The target was a carrier domain-containing protein, with this sequence: MTREQISELCVASLAKTLRLSPDRIDTTSKFSRLGLDSAMVVYVMMELEEKLGLEMSMDDLYDYPTIDELSQQLAGRCAARSAA

Starting nanobody, numbered sequentially rather than by an antibody scheme: EVQLVESGGGLVQPGGSLRLSCAASGFTFDRDAIIGWVRRAPGKGEELVAYIRLRSGSTWYADSVKGRFTISADISKNTAYLQMNSLRVEDTAVYYCARIGRDSSTGELTIYWGQGTLVTVSS

Structure prediction before any mutation:
């Protein structure tokens, strides 16, 4: 999947979890500033794992704490998996 | 009816150990869920401490507790545990367990929280 497709998945997951319009999700803000509690962030991780077919951990979301950073990192992993 | 019940908190000296339990009541742990522990302390806000994936048994720990805390689960007893060793004053918090996952019948997000158990680490 492309970075843009992954970013759209992240926006959709956060919007659903926060009960906000996707338009209200700032892809440059840290997850902690978007109002997610720890359980919600774990849920978003679980949803991304399922849709991407990747194994993740909370370290990924802490190391790449915005949608923009996380989607770039995950796109790289999807590309590497396909190239192997 | 659906509850998570934490137990095992209390007062302990620095360097001591406690074992927290989190038992499901009114439902059973399913293999597609994650059980996690979150703590809240005055002035620190909330912090995800650890979680375990029930299907695989794989675990994650916050850097602040790695090497000191161990999470485990016994699905047959619908109970998860947090073994806390080498406790420090900064570990003082109310500890909550959470079950994070989808409802198997509806597919919707379900997050069940316990009421919390107080851990105080003080000399």
């Amino acid at each position: 999947m492309t970075r843009e497709q992954i970013s759209e998945l992240c926006v959709a997951s956060l919007a659903k979890t926060l009960r906000l319009s996707p338009d209200r999700i700032d892809t440059t803000s840290k997850f902690s500033r978007l109002g997610l509690d720890s359980a919600m962030v774990v849920y978003v991780m679980m949803e991304l794992e399922e849709k991407l077919g990747l194994e993740m951990s909370m370290d990924d979301l802490y190391d790449y704490p915005t949608i923009d950073e996380l989607s770039q990192q995950l796109a790289g992993r999807c590309a590497a998996r396909s190239a192997a | 009816e659906v509850q998570l019940v934490e137990s095992g908190g209390g007062l302990v000296q620095p360097g001591g150990s406690l074992r927290l339990s989190c038992a499901a009541s009114g439902f059973t742990f399913d293999r597609d869920a994650i059980i996690g522990w979150v703590r809240r302390a005055p002035g620190k806000g909330e912090e995800l401490v650890a979680y375990i994936r029930l299907r695989s048994g794989s675990t994650w720990y916050a850097d602040s507790v790695k090497g000191r805390f161990t999470i485990s689960a016994d699905i047959s007893k619908n109970t998860a545990y947090l073994q806390m060793n080498s406790l420090r004053v900064e570990d003082t918090a109310v500890y909550y367990c959470a079950r994070i996952g989808r409802d198997s019948s509806t597919g919707e997000l379900t997050i069940y929280w316990g009421q919390g158990t107080l851990v105080t680490v003080s000399s």

All structures and outcomes were computed rather than measured, with each effect inferred by comparing predicted interfaces.

Step 1 made S56N in CDR2 of the binder, where the serine had no consistent contact with the target. Predicted affinity was essentially unchanged, and the starting design remained the incumbent. The asparagine found no partner either, which probably explained the lack of effect.

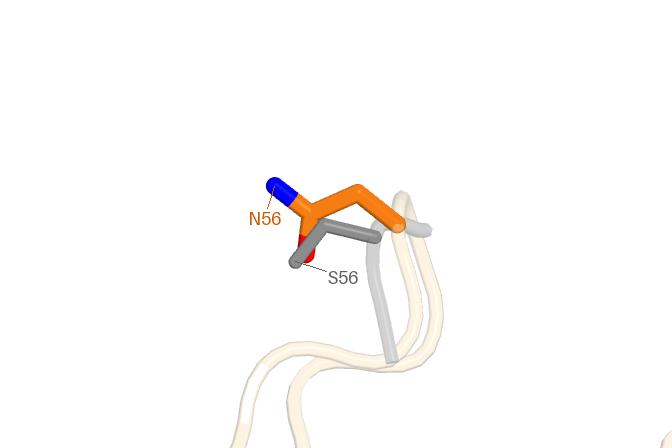
S56N, with no target residue near enough to draw; close-ups show the old side chain in gray, the new one in orange and target residues in blue. Here and below, any dashes link polar atoms that lie close in one sampled model; the description keeps to bonds found in a majority of the models.

Step 2 was I100T in CDR3, where the isoleucine lay against the target's helical residues A39, V42, Y43 and M46. The variant was predicted to bind more weakly and was dropped. Threonine reached only Y43 and M46. Binder L109 and I111 gained some packing, but binder R102 lost its bonds to target Y43 and E47. A smaller, more polar side chain probably covered this hydrophobic patch less well.

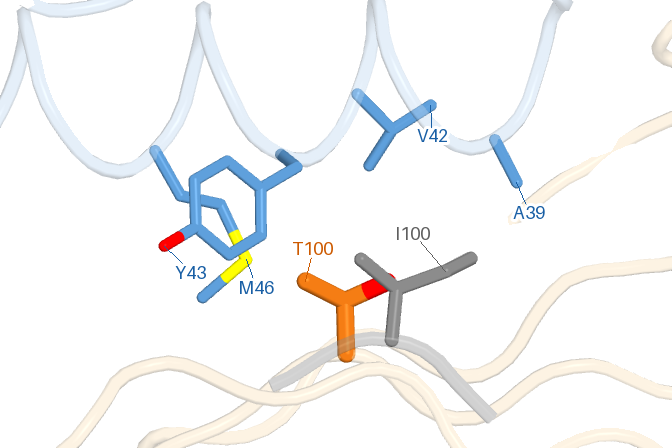
I100T beside target A39, V42, Y43 and M46.

Step 3 combined I100S+R102Y in CDR3. I100 covered the hydrophobic patch, while R102 packed against and hydrogen-bonded to target Y43, formed a salt bridge with E47 and sat near the like-charged K16. Predicted affinity was lower, so the incumbent stayed. The serine touched only target M46, and the tyrosine lay against target E50 and hydrogen-bonded to it. Lost hydrophobic packing was a plausible cause, though the two substitutions were not separated.

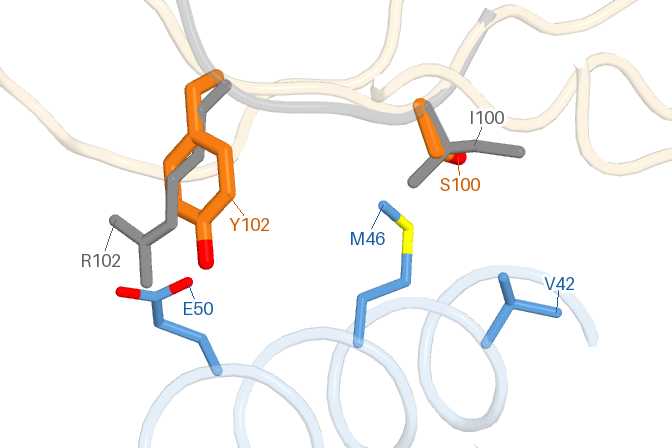
I100S+R102Y with target V42, M46 and E50, the old binder superimposed on the new pose.

Step 4 tried I100M, again replacing the isoleucine that rested on target A39, V42, Y43 and M46. Weaker binding was predicted, and the isoleucine was kept. Methionine retained only V42 and M46, and binder R102 again lost its bonds to target Y43 and E47. Hydrophobicity alone seemed insufficient here; the branched shape of isoleucine probably mattered too.

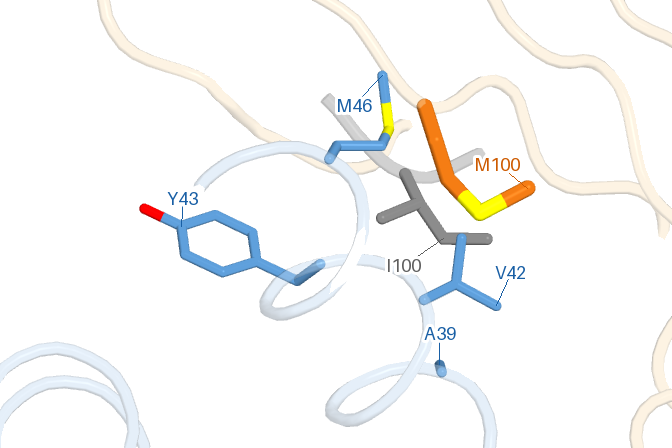
I100M among target A39, V42, Y43 and M46.

In step 5, I34Y replaced a CDR1 residue that touched target V42 and M46. The variant was predicted to bind about as tightly as the incumbent and was not adopted. Tyrosine preserved those contacts, reached target M45 and hydrogen-bonded to E49, while binder R53 gained a salt bridge to target E55. The added contacts brought no evident benefit, for reasons the structure left unclear.

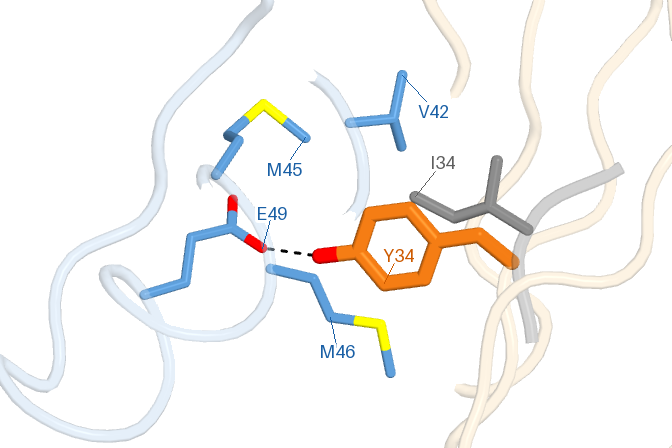
I34Y with target V42, M45, M46 and E49.

Step 6 introduced G101M at a CDR3 glycine that only grazed target M46. Predicted affinity held level, and the incumbent stood. Methionine made the same marginal contact, suggesting that its extra bulk added little to the interface. Elsewhere, binder G107 gained a backbone hydrogen bond to target Y43, and binder E46 lost a hydrogen bond to target S38.

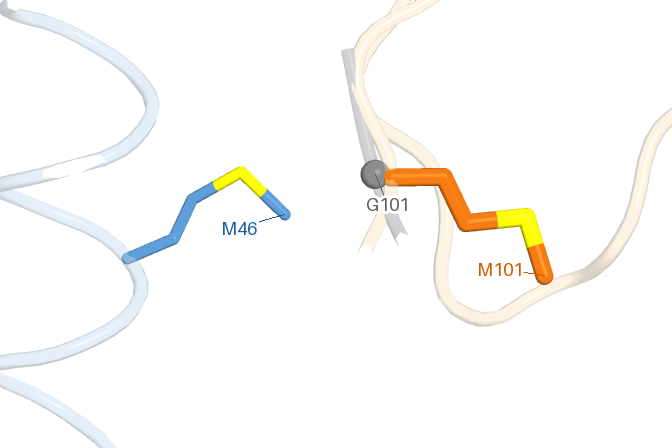
G101M next to target M46.

Step 7 made I100R at the isoleucine seated on target A39, V42, Y43 and M46. The variant was predicted to bind far more weakly and was discarded. It could not be placed reliably on the target, so no new contacts could be assigned. The likely problem was the cost of burying a long, charged side chain against a mostly nonpolar surface.

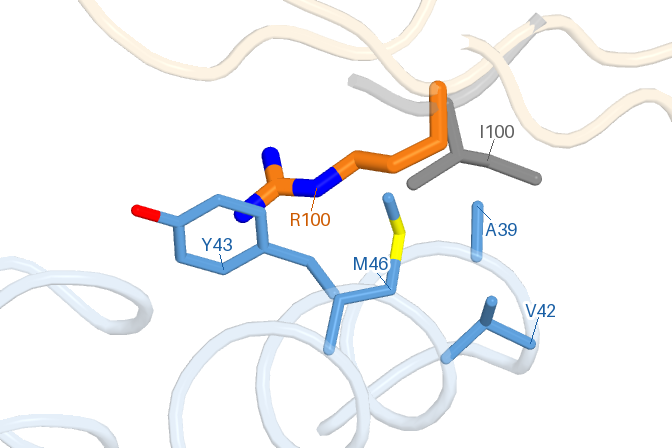
I100R overlaid on the earlier design's pose, with target A39, V42, Y43 and M46.

Step 8 was I111W, at a CDR3 residue in contact with target A39 and M40. Predicted affinity fell, and I111 was retained. Tryptophan touched A39 and V42 but left M40. Despite some gains elsewhere, binder I100 lost target A39 and binder Y51 lost target M45, suggesting that the large ring disturbed the surrounding fit.

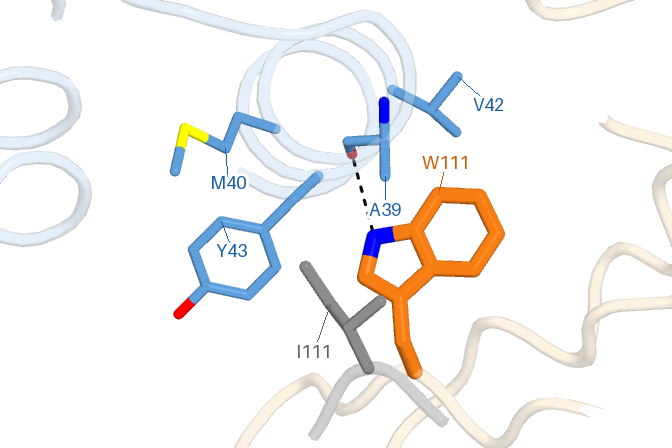
I111W with target A39, M40, V42 and Y43.

Step 9 tested R102V, removing the arginine that engaged target Y43 and E47 and lay close to K16. There was no appreciable change in predicted affinity, so the arginine stayed. Valine simply packed against Y43. The arginine's polar bonds were apparently worth little overall, perhaps because desolvation and repulsion from K16 offset them.

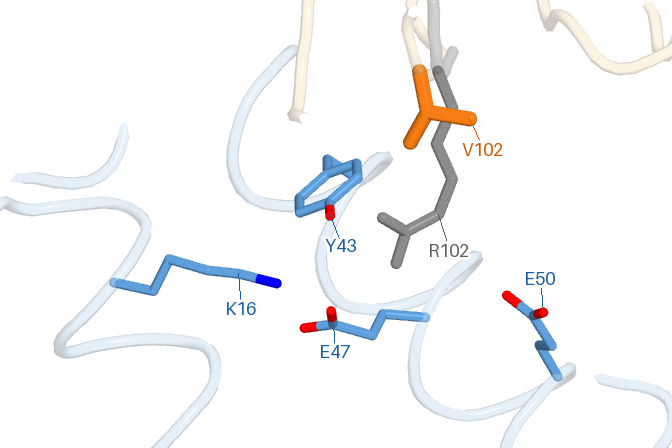
R102V with target K16, Y43, E47 and E50.

Step 10 made R53K in CDR2, where the arginine formed a salt bridge with target E49 and a hydrogen bond to the backbone of target M56. This variant was predicted to bind more tightly and became the incumbent. Lysine kept both interactions and added a salt bridge to E55 in the target's loop. Its compact charged tip may have fitted better between the two glutamates.

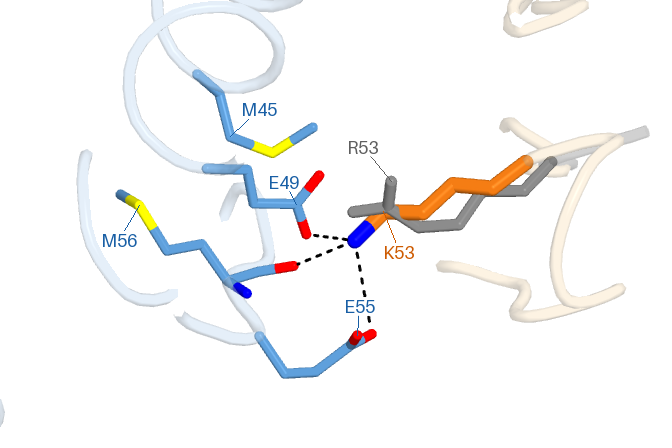
R53K with target M45, E49, E55 and M56.

Step 11 applied Y51N+S56N to CDR2 of the K53 design. Y51 lay against target M45 and M58 and hydrogen-bonded to the M58 backbone, whereas S56 had no stable partner. Predicted affinity was higher, and both substitutions were carried forward. N51 only brushed target V42, M45 and M58. N56 hydrogen-bonded to target E55, and binder R55 gained salt bridges to target E49 and E55. Either this polar network or removal of the tyrosine could have produced the gain.

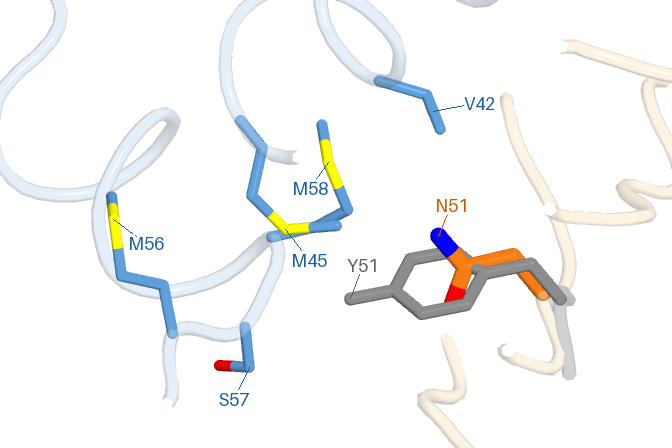
The Y51N substitution with target V42, M45, M56, S57 and M58.

Step 12 was the reversion N56S, at the asparagine hydrogen-bonded to target E55. Binding was predicted to be about the same, and the incumbent kept N56. Serine made no lasting contact, and the salt bridges from binder R55 disappeared as well. That network therefore looked dispensable, pointing to Y51N as the source of the previous gain. The sparse contacts of N51 did not explain its advantage, although removing the ring might have eased crowding.

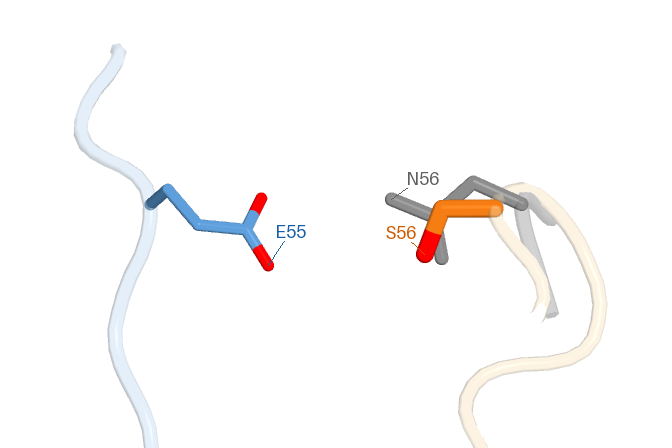
N56S beside target E55.

In step 13, K53N replaced the lysine that bridged target E49 and E55 and bonded to the M56 backbone. Predicted affinity was much lower, and the lysine was kept. Asparagine scarcely reached E49, and binder R55 and N56 also lost their bonds to the glutamates. Together with step 10, this suggested that the acidic patch needed a long, positively charged side chain at binder position 53.

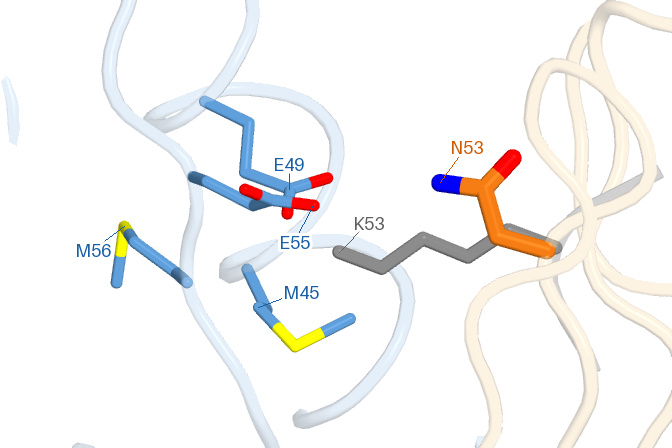
K53N with target M45, E49, E55 and M56.

Step 14 paired G101I+R102E in CDR3. In the incumbent, G101 lightly touched target Y43 and M46, and R102 formed salt bridges with target E47 and E50 while lying near K16. The pair was predicted to bind far more weakly and was rejected. No dependable pose emerged. Since valine had been tolerated at 102, repulsion between the new glutamate and the target's glutamates seemed likelier than mere loss of the arginine. Isoleucine at 101 could also have strained the loop, and neither substitution was tested alone.

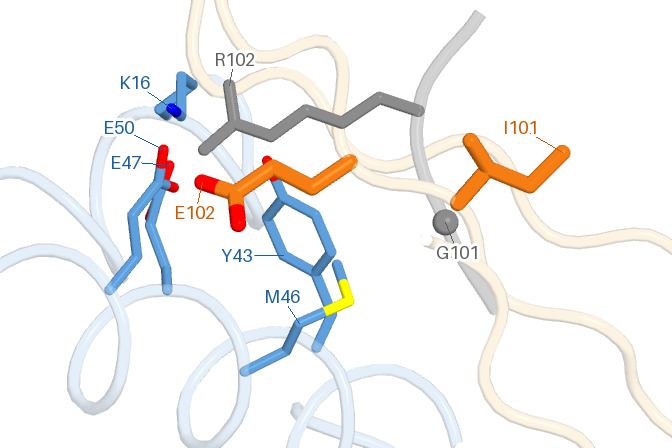
G101I+R102E overlaid on the earlier design's pose, with target K16, Y43, M46, E47 and E50.

Step 15 made G101Y at the glycine that skimmed target Y43 and M46. Predicted affinity came out lower, leaving the incumbent in place. Tyrosine made only glancing contact with M46, and binder I100 lost its packing against target A39. Methionine had been tolerated here in an earlier background, so the rigid ring may have shifted the loop in a way that a flexible chain did not.

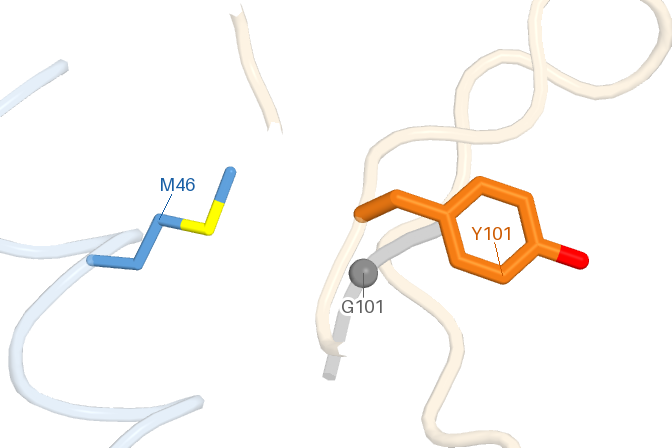
G101Y next to target M46.

Step 16 tried L109Q in CDR3, where the leucine rested against target Y43. Tighter binding was predicted, and the variant became the incumbent. Glutamine still packed against Y43 and added a hydrogen bond to target T17, while binder R102 gained contact with target M46. The side chain probably suited this edge of the patch because its methylenes preserved packing while its amide reached a polar partner.

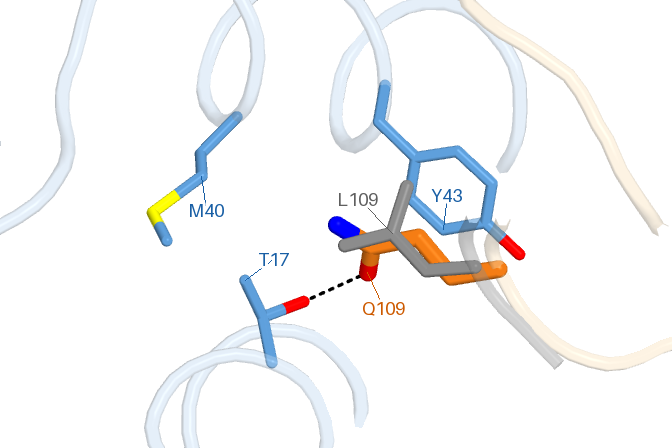
L109Q with target T17, M40 and Y43.

The best design overall carried Y51N+R53K+S56N+L109Q. It was predicted to bind far more tightly than the starting nanobody, and its interface was modelled with confidence.

Final sequence: EVQLVESGGGLVQPGGSLRLSCAASGFTFDRDAIIGWVRRAPGKGEELVANIKLRNGSTWYADSVKGRFTISADISKNTAYLQMNSLRVEDTAVYYCARIGRDSSTGEQTIYWGQGTLVTVSS

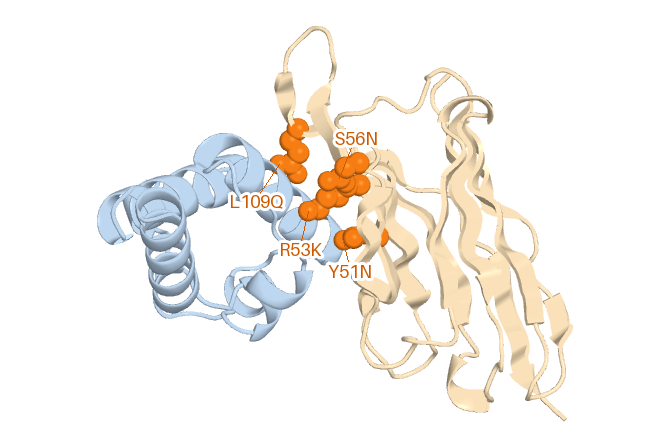
The final complex, with the target in pale blue, the binder in pale orange and the side chains changed from the start as orange spheres.

The predictions favored a binder with a closely fitted hydrophobic center and polar partners around it. Binder I34, I100 and I111 covered the target's helical surface from A39 to M46. Isoleucine was preferred at 100 over threonine, methionine and especially arginine, and at 111 over tryptophan, while position 34 also accepted tyrosine. Binder E46 bonded to target S38, L48 touched target V42 and M58, W60 engaged target M58, D59 and Y62, and W113 lay against target A39, but these positions were never varied.

At the edges, the predictions favored a positive charge at binder 53, preferably lysine, facing target E49 and E55. They also favored asparagine over tyrosine at 51, and glutamine at 109, where it could both pack and hydrogen-bond. Position 56 accepted serine or asparagine, and 102 accepted arginine or valine. The changes to avoid were a charge at 100, a short neutral residue at 53, large aromatic rings at 101 or 111, and the combination G101I+R102E. Extra contacts alone, such as those of binder Y34 or N56, did not reliably raise predicted affinity.